The target is a bacterial MepB family protein.

Target sequence: MTTENTLYADLKVVKELVYDKCGFRLTNLKLNSESIEYGACSFELDGQKIEHRISKITPTKTGQFVTIWKRDKNGVTEPFDILDDIDFIAITSKSGDNIGQFIFPKSVLADKGVIIQNGKGGKRGIRVYPSWDTVTNKQAGKTQSWQTKYFVIINNDNTTDFDLTRKILNKTNRN

Starting minibinder: MDLDELLKDYSLDEQLEILMELFKIYKYKKDNGIFDIEIVENILDDIEDKLYSVKSQMDNPKEVYKLIVKFLQ

Predicted starting complex, target first:
């Protein structure tokens, strides 16, 4: 299965088991070749702009690594910025039969220094810690603690937390 | 340690080399109980993730990934 086919399969799972059941309409899907190994694409959920990635398990550390860079007008890599025309960065994570998605509002990412705010911060890649990972490092534990507030485990049954998902995605649309 | 500030003026190849050398230094400190172990472990963790970040930006990420994995073993 090619990387592109894997991306489509993972997106279908998330769309059908989470987004559709929450009542969101996924539109304007665009693949991004620049980080295709990390499932890079963008789409909209009821007009909310999502920058999507798939994280990878690495052999020596708990958690998963994911890229979150773009290129500037000169072709040089840079982190995302709070001024960019995105609303969320979503990161799909898999481990064995487990699948889940972090849905990070850009304000949260800015507050945590993941994206640039006021010319400060910004990361080109981060490690994410799904709730199913047991971490023993104090720094990893602090990171997992804030990240899992935005993490939805995806199940085939009613155990998926649709209320959490709607709360995260509706914070900008509750008008 | 702010690795982004340390590395900002170096090419991706130079950043990879610097990170690998820093990893060796801090791995030695950890193995020999030199300096505060929590600080040393946090620095090693940051270096490891930064290696993958640098790799993702390079023209040959599959080859660099294999190098990093072998190096970290």
């Amino acid at each position: 299965m090619t990387t592109e086919n894997t991306l489509y399969a993972d997106l279908k799972v998330v769309k059908e088991l989470v987004y559709d059941k929450c009542g969101f309409r996924l539109t304007n899907l665009k693949l991004n070749s620049e980080s295709i190994e990390y499932g890079a694409c963008s789409f909209e959920l009821d007009g909310q702009k999502i920058e999507h990635r798939i994280s990878k398990i690495t052999p020596t550390k708990t958690g998963q690594f994911v890229t979150i860079w773009k290129r500037d007008k000169n072709g040089v890599t840079e982190p995302f910025d709070i001024l960019d025309d995105i609303d969320f960065i979503a990161i799909t994570s898999k481990s064995g039969d487990n699948i889940g998605q972090f849905i990070f509002p850009k304000s949260v990412l800015a507050d945590k220094g993941v994206i640039i705010q006021n010319g400060k911060g910004g990361k080109r890649g981060i490690r994410v810690y799904p709730s199913w990972d047991t971490v023993t490092n104090k720094q990893a534990g602090k990171t997992q603690s804030w990240q899992t507030k935005y993490f939805v485990i995806i199940n085939n049954d009613n155990t998926t937390d649709f209320d959490l998902t709607r709360k995260i995605l509706n914070k900008t649309n509750r008008n | 340690m702010d690795l982004d500030e340390l590395l900002k003026d170096y090419s991706l190849d130079e950043q990879l080399e610097i990170l690998m050398e820093l990893f060796k230094i801090y791995k030695y400190k950890k193995d020999n109980g030199i300096f505060d172990i929590e600080i040393v472990e946090n620095i090693l963790d940051d270096i490891e993730d930064k290696l993958y970040s640098v790799k993702s930006q390079m023209d040959n990420p599959k080859e660099v990934y294999k190098l990093i994995v072998k190096f970290l073993q």

Every structure and binding effect described here is computed; nothing has been measured.

## Variant 1: Glu48 and Ser53

Q: The binder's Glu48 hydrogen-bonds to target Thr60 and rests against Lys61, while its Ser53 grazes target Phe65, Arg124 and Gly125. What do Glu48Thr and Ser53Met do?

A: They are predicted to diminish binding, so the starting design remains the reference, the best design so far. Met53 packs against target Phe65 and Arg124, but Thr48 loses the hydrogen bond, and binder Asp45 loses its bond to target Asn137. The lost polar contacts may outweigh the added packing.

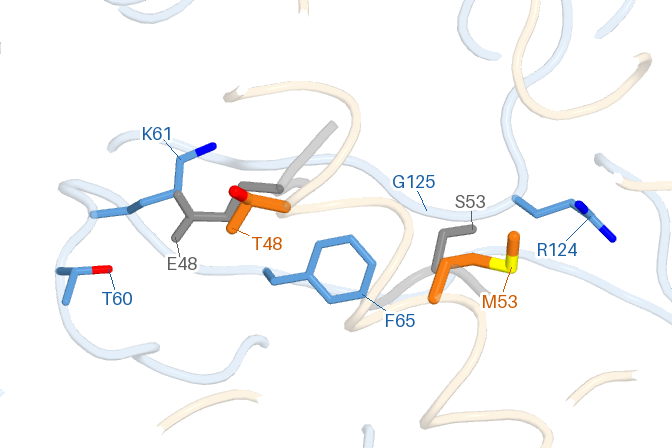
Ser53Met and Glu48Thr, old side chains gray and new ones orange, with target Thr60, Lys61, Phe65 and Arg124 in blue. Dashes in these pictures mark polar contacts in a single prediction; only those that persist from model to model count as bonds in the text.

## Variant 2: Glu38 and Ser53

Q: Binder Glu38 only brushes target Lys138. What if Glu38Ile accompanies Ser53Asn, beside target Phe65 and Arg124?

A: Predicted binding diminishes. Asn53 settles against those neighbors, Ile38 has no lasting contact, and binder Ser56 stops packing against target Thr67. Ser56 also slips with Met53, hinting that larger residues at 53 nudge the helix.

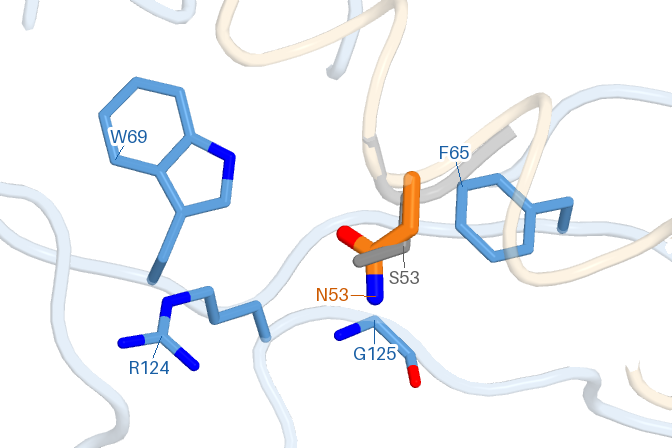
Ser53Asn with target Phe65, Trp69, Arg124 and Gly125.

## Variant 3: Helices 3 and 4

Q: Binder Val69 sits against target Pro59, while Glu38, Asn42 and Ser53 touch the target only lightly. How do Glu38Tyr, Asn42Leu, Ser53Gln and Val69Trp fare?

A: The set is predicted to diminish binding sharply. No reliable bound structure emerges, so contacts cannot explain the loss.

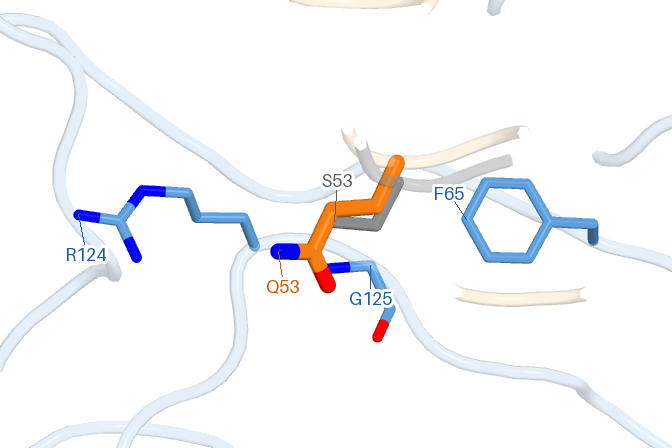
Ser53Gln with target Phe65, Arg124 and Gly125.

## Variant 4: Ser53

Q: Binder Ser53 hardly reaches target Phe65, Arg124 and Gly125. What does Ser53Thr do alone?

A: It is predicted to boost binding and enters the reference. Thr53 packs against target Arg124. Threonine keeps serine's hydroxyl and adds a methyl group, probably enough to fill a small gap.

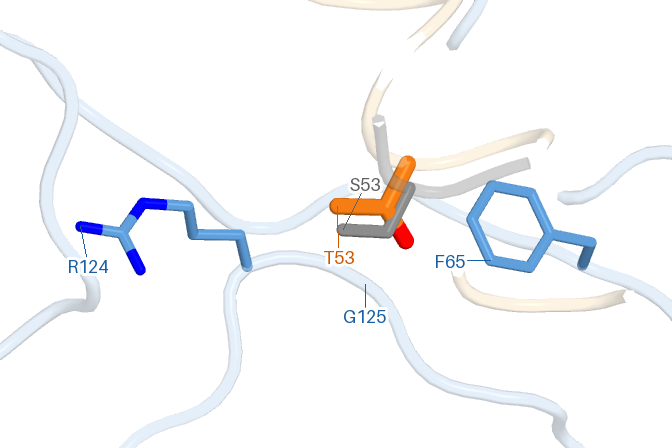
Ser53Thr beside target Phe65, Arg124 and Gly125.

## Variant 5: Across the binder

Q: Binder Asp4 skims target Gly122, binder Tyr65 skims target Ile57 and Pro59, and the binder's Phe35 and Lys50 make no stable target contact. What follows from Asp4Glu, Phe35Gly, Lys50Phe and Tyr65Glu?

A: Together they boost predicted binding, and all are carried forward. Glu4 forms a salt bridge with target Arg124 and hydrogen-bonds to its backbone. Phe50 grazes that arginine, Gly35 stays off the target, and Glu65 lies near the like-charged target Glu37. Binder Asn42 now packs against target Gln139. Glu4's longer reach is a plausible cause, though no edit is isolated.

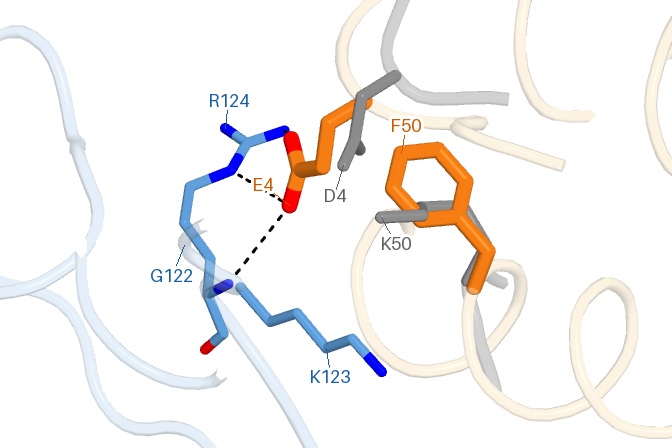
Asp4Glu and Lys50Phe with target Gly122, Lys123 and Arg124.

## Variant 6: Glu38 and Asp45

Q: Binder Asp45 holds target Lys61 through a salt bridge and a backbone hydrogen bond, and also bonds to target Asn137. What happens with Asp45Glu plus Glu38Gln, near target Lys138?

A: Binding is expected to diminish. Gln38 remains peripheral, and Glu45 keeps hold of the lysine but loses target Asn137. The shorter aspartate seems better sized to serve both partners.

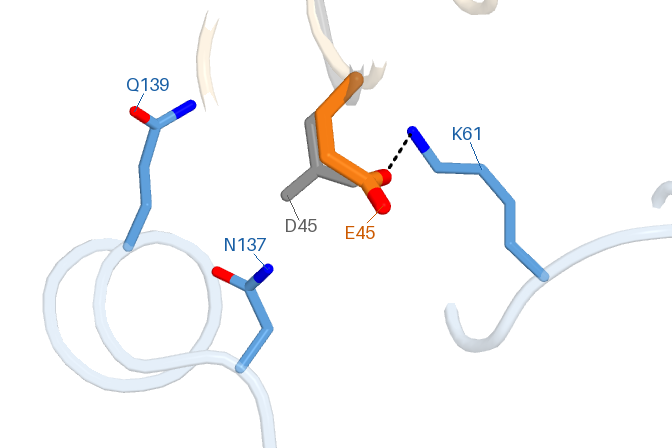
Asp45Glu with target Lys61, Asn137 and Gln139.

## Variant 7: Leu3 and Glu17

Q: Neither Leu3 in the binder's first helix nor Glu17 in its second steadily touches the target. What comes of Leu3Phe and Glu17Thr?

A: The pair is predicted to boost binding and joins the reference. The new residues also lack steady target contacts, so the interface offers no explanation. An effect on the binder's own fold is possible.

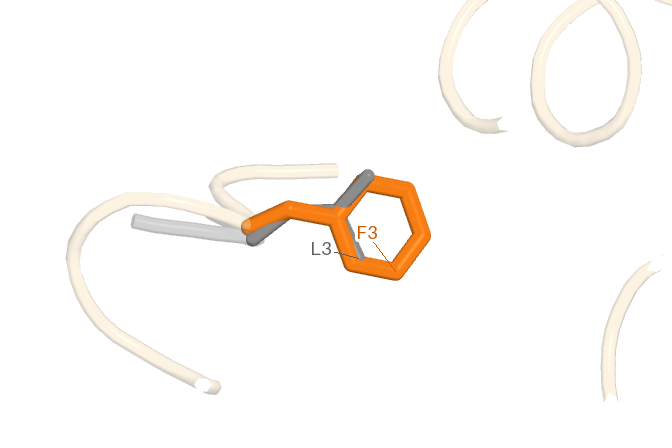
Leu3Phe, with no target residue close enough to draw.

## Variant 8: Asn42 and Lys55

Q: Binder Asn42 leans on target Gln139. Binder Lys55 pairs with target Glu37 and hydrogen-bonds to Tyr38, close to the target's own Lys56. How do Asn42Asp and Lys55Ser compare?

A: Predicted binding is about unchanged, and the reference stands. Asp42 preserves the packing, while Ser55 lets go of the target. New hydrogen bonds, from binder Tyr52 to target Thr60 and binder Gln57 to target Arg124, may compensate.

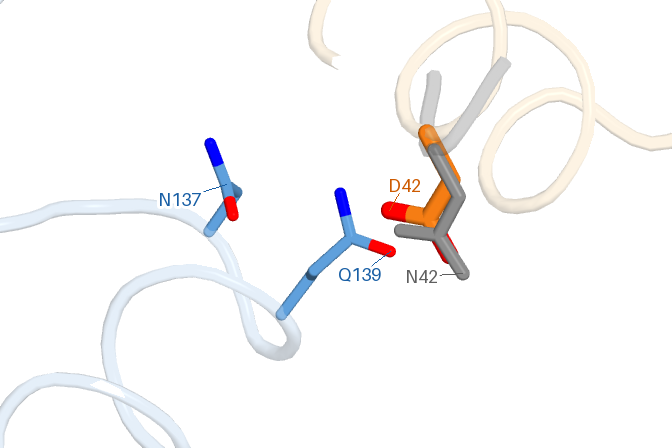
Asn42Asp with target Asn137 and Gln139.

## Variant 9: Positions 38, 53, 69 and 72

Q: Binder Thr53, Val69 and Leu72 rest on target Arg124, Pro59 and Thr60, respectively. What do Thr53Ser, Val69Gly and Leu72Ser do alongside the peripheral Glu38Ile?

A: They greatly diminish modelled binding. Ser53 and Ser72 scarcely reach the target, Gly69 and Ile38 have no steady contact, and binder Asp45 loses its salt bridge and its bond to target Asn137. Stripping away nonpolar packing probably loosens the interface, and glycine may also destabilize helix 4.

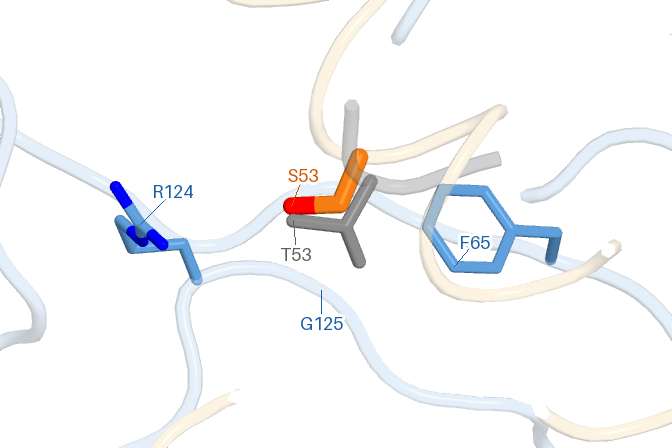
Thr53Ser with target Phe65, Arg124 and Gly125.

## Variant 10: Asn42 and Gln57

Q: Binder Gln57 packs against target Thr77 and hydrogen-bonds to it, while binder Asn42 meets target Gln139. What about Asn42Thr with Gln57His?

A: Binding is predicted to diminish steeply, and the binder cannot be placed with confidence. Both edits replace an amide with a differently shaped group, so either could be responsible.

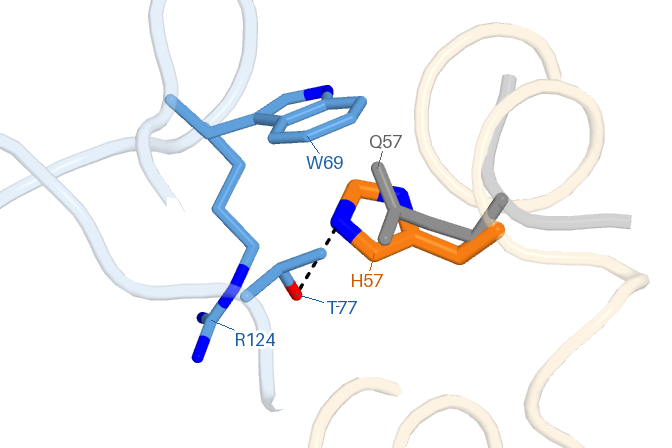
Gln57His with target Trp69, Thr77 and Arg124.

## Variant 11: Glu41 and Asp46

Q: Binder Glu41 brushes target Asn137, and binder Asp46 hydrogen-bonds to target Gln139. Where do Glu41Asp and Asp46His lead?

A: They diminish computed binding. Asp41 keeps its light touch, but His46 makes no lasting contact. The missing hydrogen bond from the carboxylate is the likelier cause.

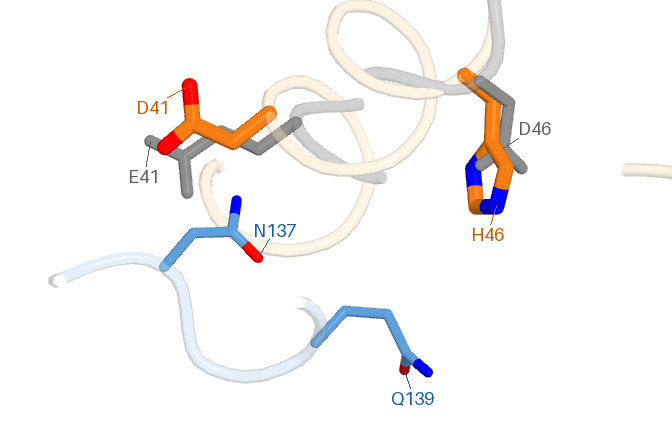
Asp46His and Glu41Asp with target Asn137 and Gln139.

## Variant 12: Lys55 and Glu65

Q: Binder Lys55 and Glu65 form salt bridges with target Glu37 and Lys56, respectively, and each also sits near a like charge. What is the effect of Lys55Gln and Glu65Tyr?

A: Predicted binding holds roughly level, and neither edit is kept. Gln55 and Tyr65 only graze the target, while binder Gln57 gains contacts with target Trp69 and Arg124. Attraction and repulsion may nearly cancel at this mixed-charge patch.

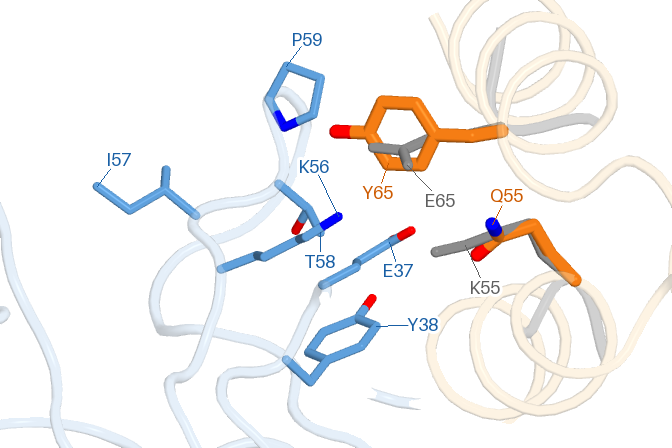
Glu65Tyr and Lys55Gln with target Glu37, Tyr38, Lys56 and Pro59.

## Variant 13: Asn42 and Gln57 again

Q: Binder Asn42 contacts target Gln139, and binder Gln57 bonds to target Thr77. How do Asn42Leu and Gln57Glu perform?

A: This pair is predicted to diminish binding substantially. Both new residues keep those contacts, and Glu57 even adds a salt bridge to target Arg124. However, binder Asp46 loses its bond to target Gln139, perhaps because leucine disturbs that polar corner.

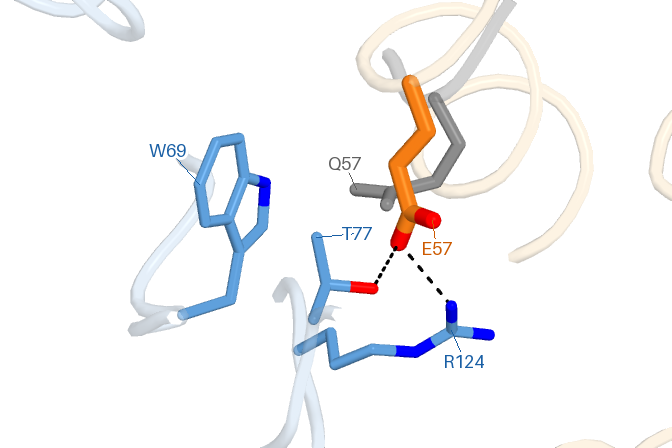
Gln57Glu with target Trp69, Thr77 and Arg124.

## Variant 14: Positions 38, 41, 49 and 73

Q: Binder Asp49 forms salt bridges with target Lys61 and Arg127, whereas Glu38, Glu41 and Gln73 merely skim the target. What results from Glu38Tyr, Glu41Tyr, Asp49Leu and Gln73Leu?

A: Expected binding diminishes drastically, with no dependable bound arrangement. Leucine cannot balance those positive charges, making Asp49Leu a natural suspect, although the other edits may contribute.

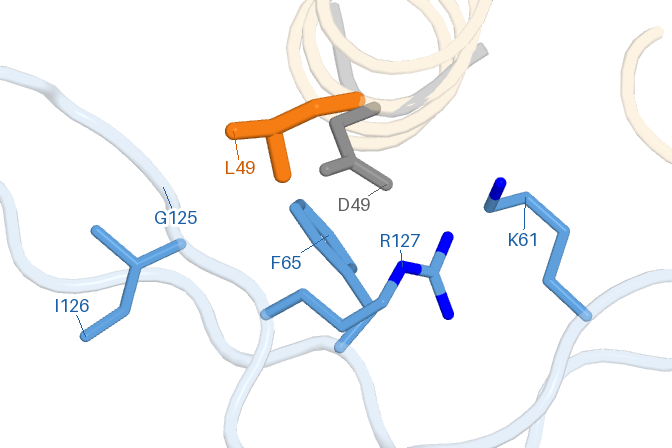
Asp49Leu with target Lys61, Phe65 and Arg127.

## Variant 15: Positions 38, 48, 52 and 65

Q: Binder Tyr52 lies against target Thr58 and Phe65. Binder Glu38, Glu48 and Glu65 respectively brush target Lys138, bond to Thr60 and pair with Lys56. What do Glu38Asn, Glu48Asn, Tyr52Trp and Glu65Arg do?

A: They are predicted to diminish binding severely. Trp52 adds packing against target Pro59, but Asn48 loses the hydrogen bond, Arg65 disengages, and binder Glu4 loses packing and its backbone bond to target Arg124. Such scattered changes suggest that the binder shifts.

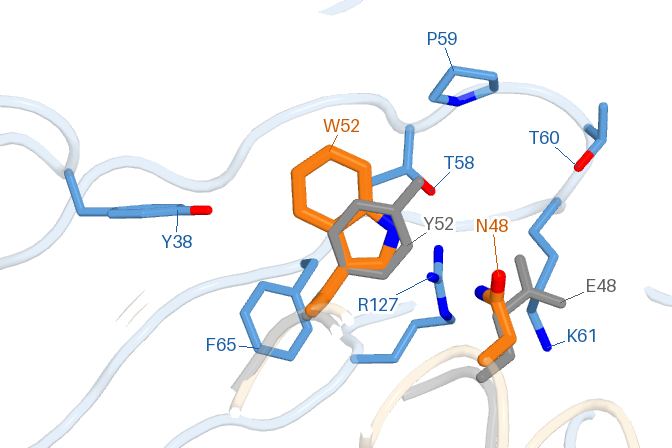
Tyr52Trp and Glu48Asn with target Thr58, Pro59, Thr60, Lys61 and Phe65.

## Variant 16: Asn42

Q: Binder Asn42 rests against target Gln139. What does Asn42Leu do by itself?

A: It sharply diminishes predicted binding, leaving no trustworthy model of the complex. A hydrophobic side chain probably suits the target's Asn137 and Gln139 amides poorly. This edit could account for much of the loss in variants 3 and 13.

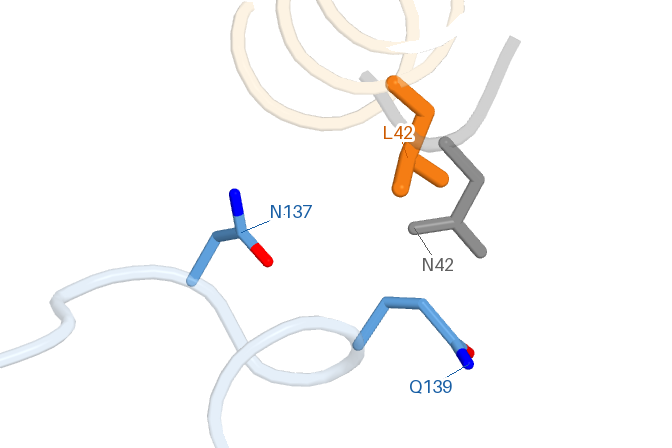
Asn42Leu with target Asn137 and Gln139.

## Variant 17: Thr53

Q: Binder Thr53 nestles against target Arg124. How does Thr53Tyr fare?

A: The edit is predicted to diminish binding. Tyr53 packs against target Phe65 and Arg124 and hydrogen-bonds to Thr77 and Arg124, but binder Gln57 loses its hold on target Thr77. The large ring seems to gain its contacts at a neighbor's expense.

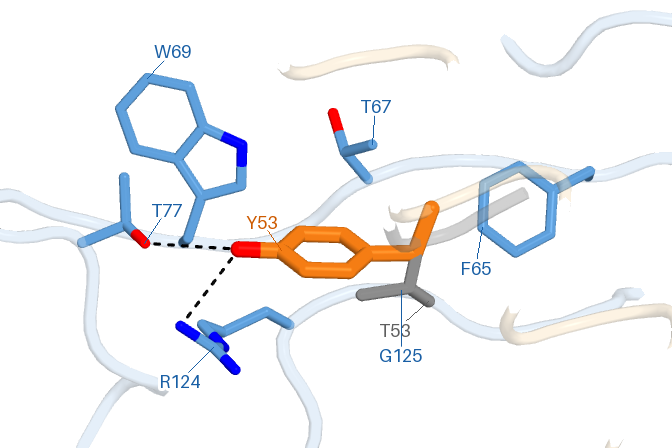
Thr53Tyr with target Phe65, Thr77 and Arg124.

## What this target wants

The best design overall is variant 7, which carries Leu3Phe, Asp4Glu, Glu17Thr, Phe35Gly, Lys50Phe, Ser53Thr and Tyr65Glu. Together these are predicted to boost binding greatly over the start, with a confidently modelled interface.

Final sequence: MDFEELLKDYSLDEQLTILMELFKIYKYKKDNGIGDIEIVENILDDIEDFLYTVKSQMDNPKEVEKLIVKFLQ

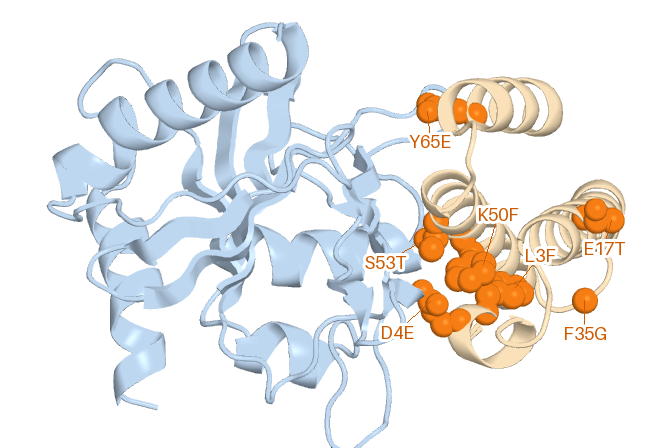
The final complex, target pale blue and binder pale orange, with side chains that differ from the start as orange spheres.

The predictions favor an acidic face on binder helix 3: Asp45 for target Lys61 and Asn137, Asp46 for target Gln139, Glu48 for target Thr60, and Asp49 for target Lys61 and Arg127. Binder position 42 suits asparagine, with aspartate apparently tolerated.

Around that face, they favor snug packing from binder Tyr52, Thr53, Val69 and Leu72, with Gln57 bonding to target Thr77 and Glu4 reaching target Arg124. Of these, only Thr53 is supported by single edits. The charges at binder positions 55 and 65 appear replaceable.

The predictions argue most directly against leucine at 42 and tyrosine at 53. Combined edits also caution against disturbing the central acids or shrinking the hydrophobic side chains of helix 4. On this target, an added contact often fails to boost predicted binding when an existing hydrogen bond is lost along the way.